# Shaping a helical minibinder against an AraC family regulator

Our target comes from an AraC family transcriptional regulator of Rhodospirillales: MSIKAPKIVTRAGFSVGGIDVRTTNAAEMDLTTARIPGLWERFTYESLPGHIPGQTNPGVVLGLYSDFDSDADGPYTLMAGCEVSPESHMPAGLRTKTVPPAKYAVFTSDKGEIPTIIFDAWKEIWAMTPEQMGGERAYSGDFEVYDERTVDMSNAQIEIWISIKG

We start from this 63-residue minibinder: MKKKELLERLNPLFQRMLGAFLYILYKSGKPDSEEDYEKYYEYLEEKFEEFMKEFEEELKKEE

Predicted complex (target, then binder):
């Protein structure tokens, strides 16, 4: 499977409300040290979207990678959350992240089965040169979009936004 | 990117995505027992093993 050249989009700053964890890809190699699986488990069991006030895009959940210390190989934060108004106040136990204005390479997968389409999408993104992506990675906030296109797991589509410089 | 570097970056992908896949499964309404989630976990793991094996084979052919 291949992903076509990304669509280049400039987007204003926005806010995401949800729950987050700090981690590294090294820690995520092993279930005994991985923190992302437990975050999503909590997100699911607590029906967290129903507890996030001020959503500006209801029905859409983001997996937001942010607060990179360096690049993908260093520490980062993963938030499972929903886009919210900047005036929203998160209840105790939830956090807000503000994503700055940025340029993005936006990738939309072919339709196919989860998990395969998502594994393929990330492989292709990681394999791309800056020229293929449309710019150097900015690491200012990258995210996966979980919307109605992901509901039918046998015929799904994933959209992934990668921040780039420029 | 060098083939070894790409392989190393793909290794944590299963754990990074596992929770999101189970969230998607929950939203679909399909599983309604612990046994269903366990079977789906095994399916996801099998699919990741296949994915990594196919990628490793592709790398060997290019060398």
């Amino acid at each position: 499977m291949s992903i076509k050249a990304p669509k280049i989009v400039t987007r204003a700053g926005f806010s995401v409300g949800g729950i987050d964890v700090r981690t590294t890809n090294a820690a995520e190699m092993d279930l005994t040290t991985a923190r992302i699986p437990g975050l999503w488990e909590r997100f699911t069991y607590e029906s967290l979207p129903g507890h996030i006030p001020g959503q500006t895009n209801p029905g859409v959940v983001l997996g937001l990678y942010s607060d990179f210390d360096s690049d993908a190989d260093g520490p980062y934060t993963l938030m499972a959350g929903c886009e919210v108004s900047p005036e929203s106040h998160m209840p105790a136990g939830l956090r807000t992240k503000t994503v700055p204005p940025a340029k993005y390479a936006v990738f939309t997968s072919d339709k196919g089965e989860i998990p395969t389409i998502i594994f393929d999408a990330w492989k292709e993104i990681w394999a791309m040169t800056p020229e293929q992506m449309g710019g150097e990675r900015a690491y200012s906030g990258d995210f996966e979009v979980y919307d109605e296109r992901t509901v039918d797991m046998s015929n799904a589509q994933i959209e992934i936004w990668i921040s780039i410089k420029g | 990117m060098k083939k070894k570097e790409l392989l190393e970056r793909l290794n944590p992908l299963f754990q990074r995505m596992l929770g999101a896949f189970l969230y998607i499964l929950y939203k679909s309404g399909k599983p309604d027992s612990e046994e269903d989630y366990e079977k789906y976990y095994e399916y996801l793991e099998e699919k990741f093993e296949e994915f990594m094996k196919e990628f490793e084979e592709e790398l060997k052919k290019e060398e």

The binder's first helix lies along a largely hydrophobic site that includes the target's W40, F119, W122 and Y146. Its second helix covers the target's P115, F119 and K123. Every structure and outcome here is computed, and none is measured in a laboratory.

Each variant makes two substitutions in the parent sequence, the best design so far, so neither one's effect is seen alone.

## Around the target's F119 and W122

We begin with K to Y at position 47 and F to Q at position 51. The binder's K47 rests on the target's P115, and F51 on its F119, D120 and K123. Predicted affinity falls sharply. The binder can no longer be placed reliably, so we can only suspect that losing the ring over F119 matters.

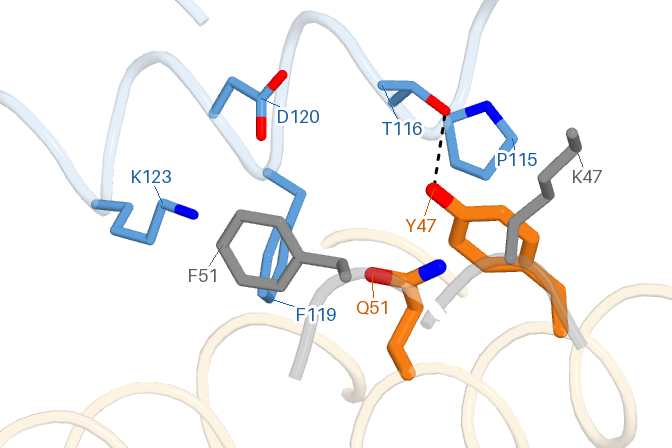
K to Y at position 47 and F to Q at position 51, with old side chains gray, new ones orange, and target residues including P115, F119 and K123 blue. The close-ups each come from a single predicted structure, whose polar contacts are dashed; some don't hold up in repeat predictions, and the text doesn't count them.

Next come M to Y at position 1, which grazes the target's W126, and L to Y at position 13, which meets its F119 and W122. The result is a large predicted loss. No trustworthy binding arrangement emerges; tyrosine may be too bulky for position 13.

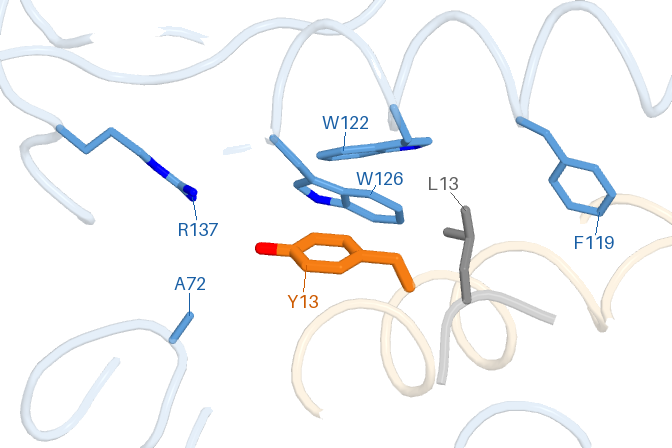
L to Y at position 13, with the target's F119, W122 and W126.

Now take P to V at position 12 and A to P at position 20. P12 touches the target's N25, E28 and M29, and A20 its W40 and Y146. Predicted affinity rises, and this becomes the parent sequence. V12 keeps N25 and M29, P20 keeps both rings, and the binder's L22 gains the target's E41 and Y45. Proline tends to bend helices, so relocating it may improve this one's fit.

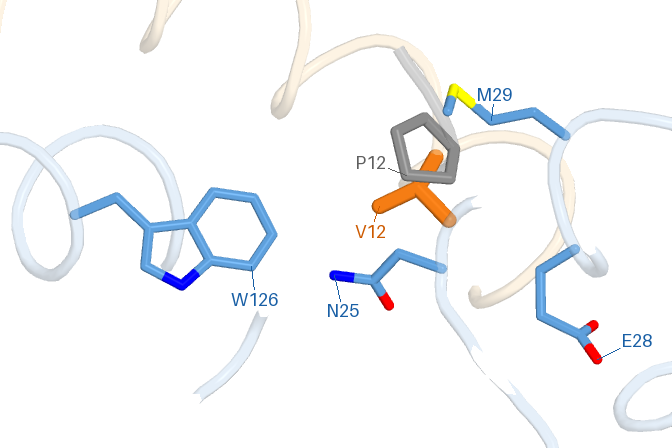
P to V at position 12, with the target's N25, E28 and M29.

To that we add N to R at position 11, which brushes the target's M29, and L to I at position 13, now against its F119, W122 and W126. The pair is predicted to stabilize the complex, and both substitutions are carried forward. R11 still only brushes M29, while I13 retains just W122. The contacts do not explain the gain.

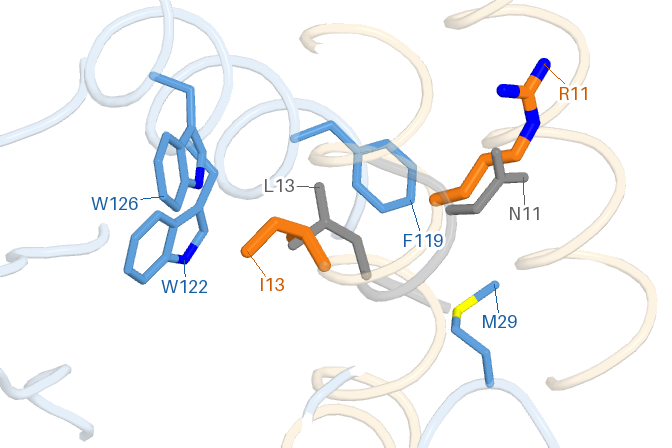
N to R at position 11 and L to I at position 13, with the target's M29, F119, W122 and W126.

Consider L to V at position 22 and F to R at position 51. L22 lies against the target's E41 and Y45, and F51 against its F119, D120 and K123. Predicted affinity decreases greatly. V22 keeps its partners and adds the target's T44. R51 still meets F119 and forms a salt bridge with D120, but sits close to the positive K123. Repulsion and the missing ring may outweigh that bridge.

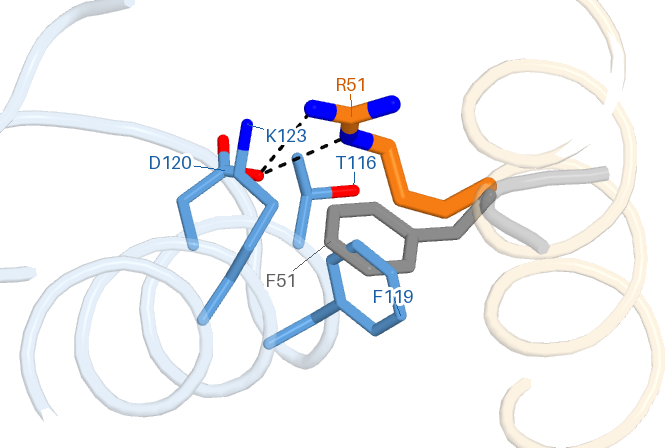
F to R at position 51, with the target's F119, D120 and K123.

Another variant has R to Q at position 9 and F to S at position 14. R9 forms a salt bridge with the target's D73 and leans on its W126, while F14 meets its F119. This is predicted to be very harmful. Q9 keeps W126 but offers D73 only a hydrogen bond, and S14 scarcely reaches F119. Lost charge pairing or lost hydrophobic cover could be responsible.

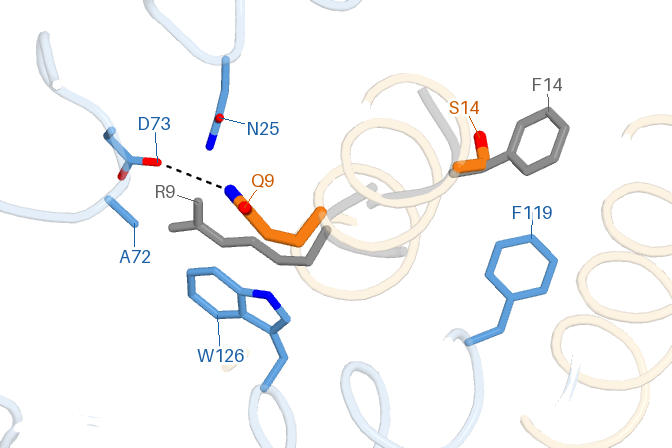
R to Q at position 9 and F to S at position 14, with the target's D73, F119 and W126.

## The middle of the site and its edges

We turn to Y to R at position 26, which covers the target's T44 and Y45, and E to M at position 34, which has no consistent partner. Predicted affinity falls. R26 keeps only T44, and M34 just skims Y45. The binder's F21 also leaves the target's I118 and F119, suggesting a disturbance that reaches the center.

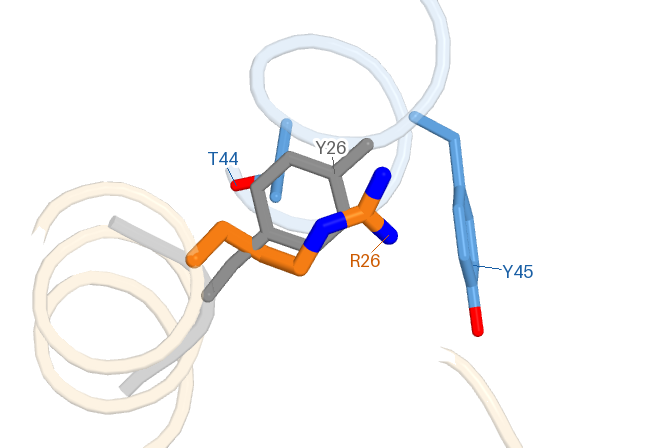
Y to R at position 26, with the target's T44 and Y45.

What about F to A at position 21 with Y to L at position 23? F21 nestles among the target's I114, P115, I118 and F119, and Y23 among its W40, F43 and V61. The predicted loss is large. L23 preserves those neighbors, whereas A21 holds none, so an unfilled hydrophobic space at position 21 is the likelier cause.

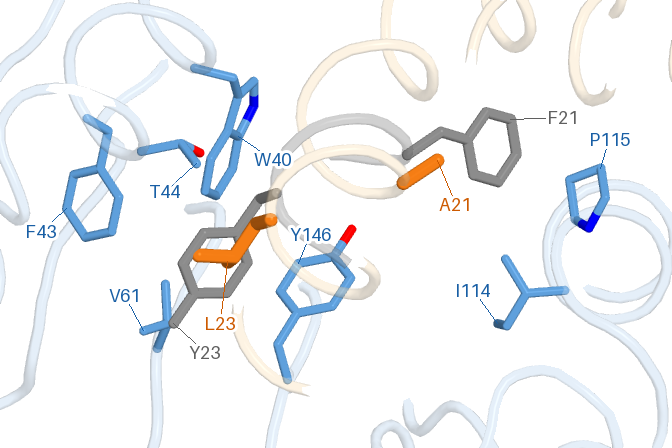
F to A at position 21 and Y to L at position 23, with the target's W40, F43, V61, I114 and P115.

Next are L to M at position 6, on the target's W126, and E to D at position 58, salt-bridged to its K123. Together they are predicted to destabilize the complex. M6 keeps W126 and adds the neighboring A127, but D58 loses the bridge, probably because aspartate is shorter.

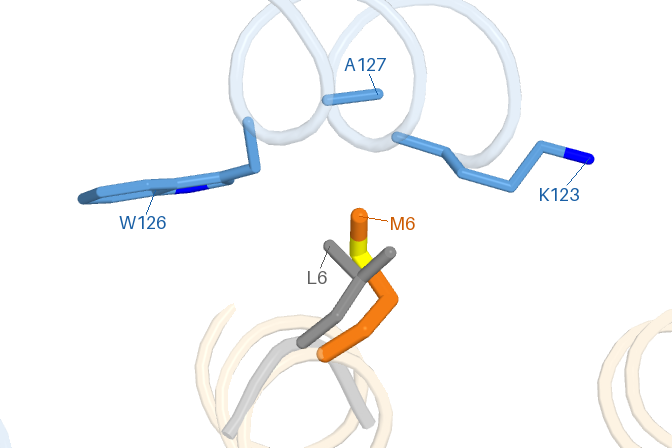
L to M at position 6, with the target's K123, W126 and A127.

Now we pair V to L at position 12, against the target's N25 and M29, with L to Q at position 22, against its E41 and Y45. Predicted affinity decreases. L12 keeps the same partners, while Q22 touches E41 and hydrogen-bonds to Y45. That bond may not repay the lost nonpolar packing.

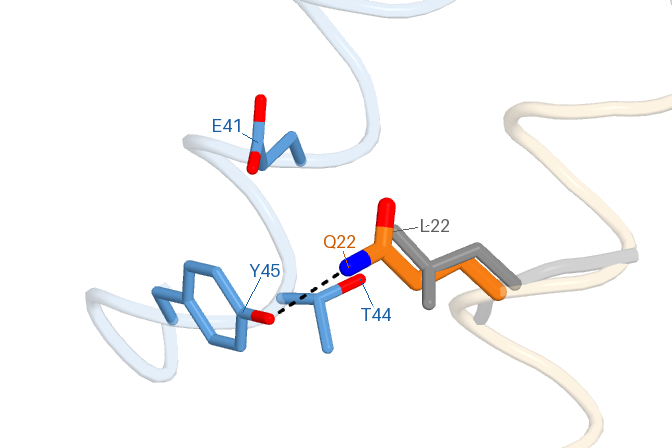
L to Q at position 22, with the target's E41, T44 and Y45.

On the second helix, take Y to L at position 40, touching the target's M153, and F to M at position 48, touching its F119. Predicted affinity falls steeply. M48 still reaches F119, but L40 loses its contact, and the binder's F51 slips off the target's K123. The two rings may provide reach and shape that their replacements lack.

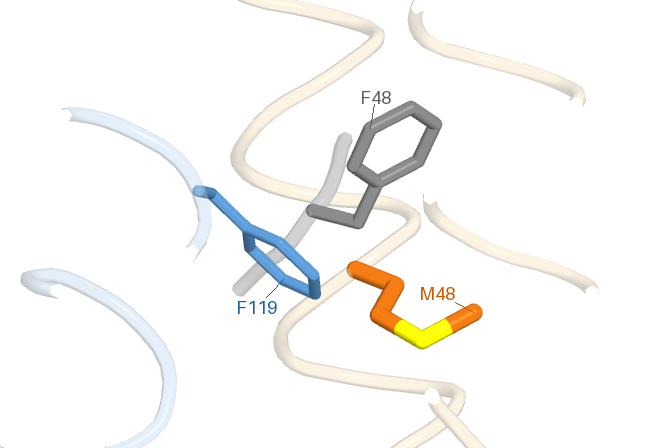
F to M at position 48, with the target's F119.

The next variant combines I to L at position 24 with F to R at position 51. I24 contacts the target's I114, Y146, T150 and M153, and F51 its F119, D120 and K123. We get a predicted loss. L24 gives up T150, and R51 again touches F119 and pairs with D120. The binder's F21 shifts from the target's P115, I118 and F119 toward M153, which plausibly loosens the center.

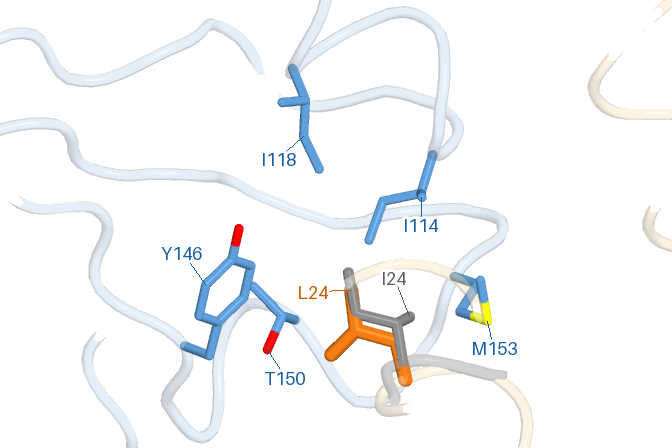
I to L at position 24, with the target's I114, Y146, T150 and M153.

## Beside the target's W40 and P115

Here we have P to I at position 20, against the target's W40 and Y146, and Y to E at position 37, in faint contact with its Y45. The pair is predicted to be harmful. I20 keeps both rings and E37 hydrogen-bonds to Y45, but the binder's Y40 leaves the target's M153. Position 20 may suit a more compact residue.

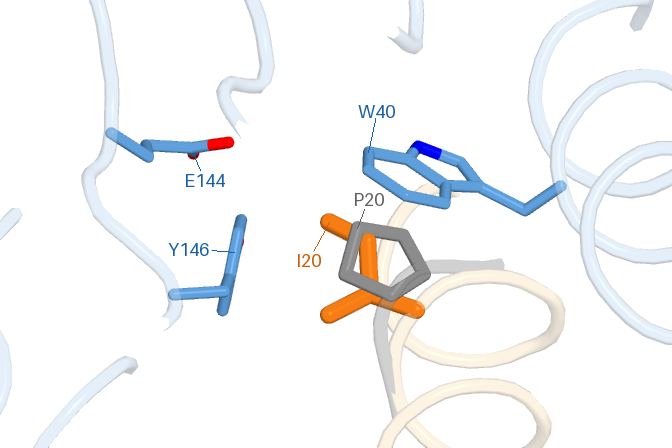
P to I at position 20, with the target's W40, E144 and Y146.

Then come G to E at position 19, which grazes the target's P37 and W40, and S to L at position 28, which grazes its V151 and M153. These are predicted to destabilize the complex severely. The binder's placement becomes uncertain, perhaps because position 19 has little room for a side chain.

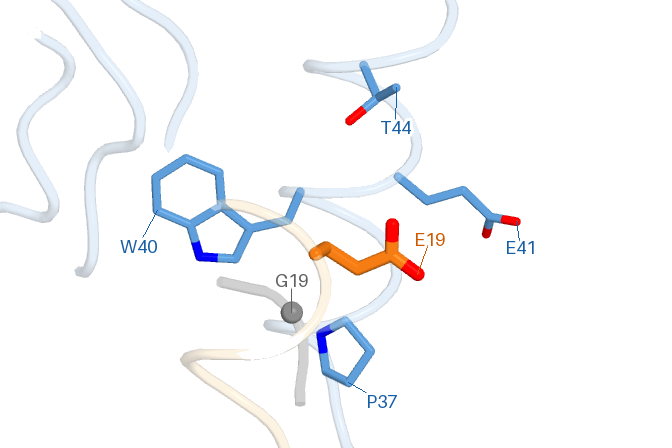
G to E at position 19, with the target's P37, W40 and E41.

Consider K to M at position 47, on the target's P115, with E to F at position 58, the salt-bridge partner of its K123. Predicted affinity decreases sharply. M47 stays on P115, while F58 finds no lasting contact. As with aspartate at position 58, the missing bridge is a plausible cause.

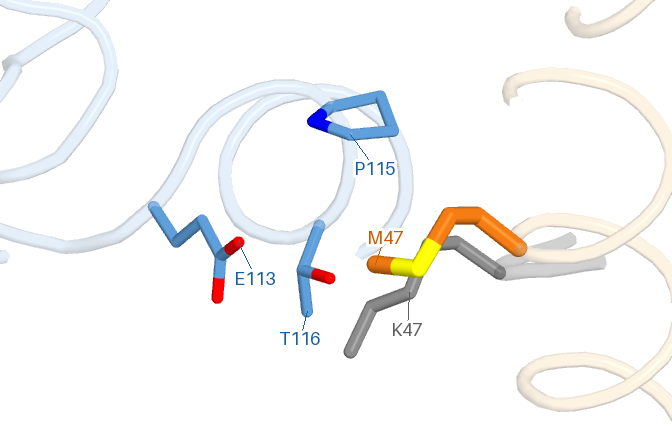
K to M at position 47, with the target's E113, P115 and T116.

Now take G to Y at position 19, close to the target's P37 and W40, and F to Y at position 55, lying on its K123. This brings a large predicted loss. There is no dependable placement to inspect, but crowding at position 19 would fit both this variant and the one with glutamate there.

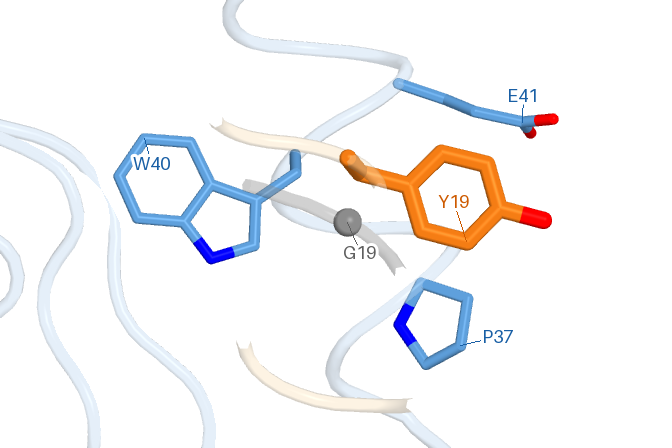
G to Y at position 19, with the target's P37, W40 and E41.

Another variant carries S to Q at position 28, lightly touching the target's V151 and M153, and K to R at position 47, on its P115. Predicted affinity falls. Q28 hydrogen-bonds to the V151 backbone and rests against M153, and R47 keeps P115. The binder's Y43, however, loses its hydrogen bond to the target's E113, which may contribute.

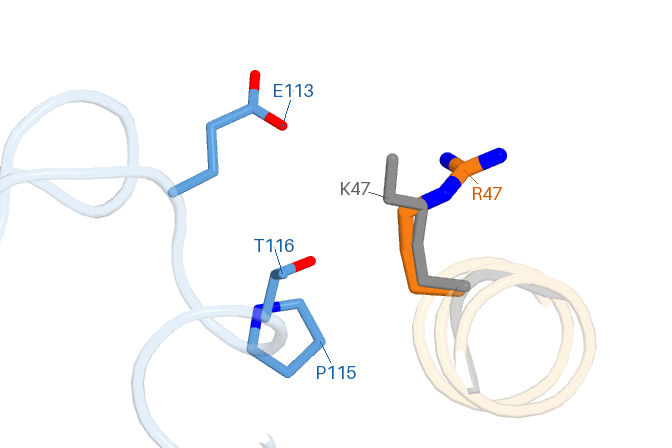
K to R at position 47, with the target's E113, P115 and T116.

## The whole interface

The best design carries V12 and P20 from the third variant, and R11 and I13 from the fourth: MKKKELLERLRVIFQRMLGPFLYILYKSGKPDSEEDYEKYYEYLEEKFEEFMKEFEEELKKEE

Its predicted affinity is far above that of the starting design, and its interface is modelled with confidence.

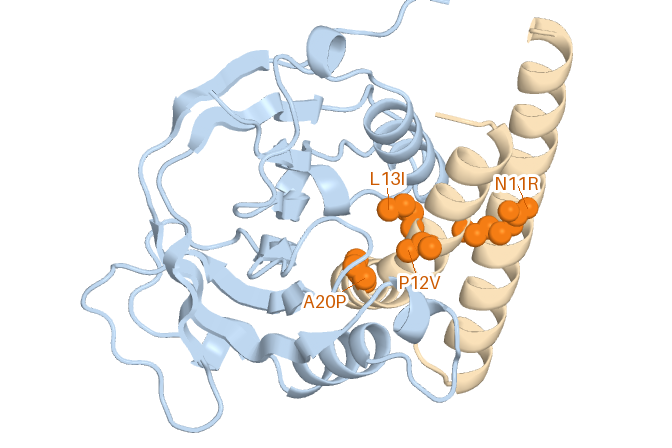
The final complex, with the target pale blue, the binder pale orange, and side chains that differ from the start as orange spheres.

So what does this target want? The predictions favor broad hydrophobic cover, with the binder's F21 at the center and its F14, F48 and F51 around the target's F119. Alongside, the binder's Y23 meets the target's W40, its L22 and Y26 meet the target's Y45, and its I24 and Y40 meet the target's M153. At the edge, they favor long charged side chains: the binder's R9 and E58, paired with the target's D73 and K123.

Along the binder's first helix, they favor G19, V12 together with P20, and R11 together with I13. Bearing in mind that every substitution comes paired, they argue against large side chains at position 19, shortening or neutralizing position 58, and trading hydrophobic packing for a new hydrogen bond or salt bridge.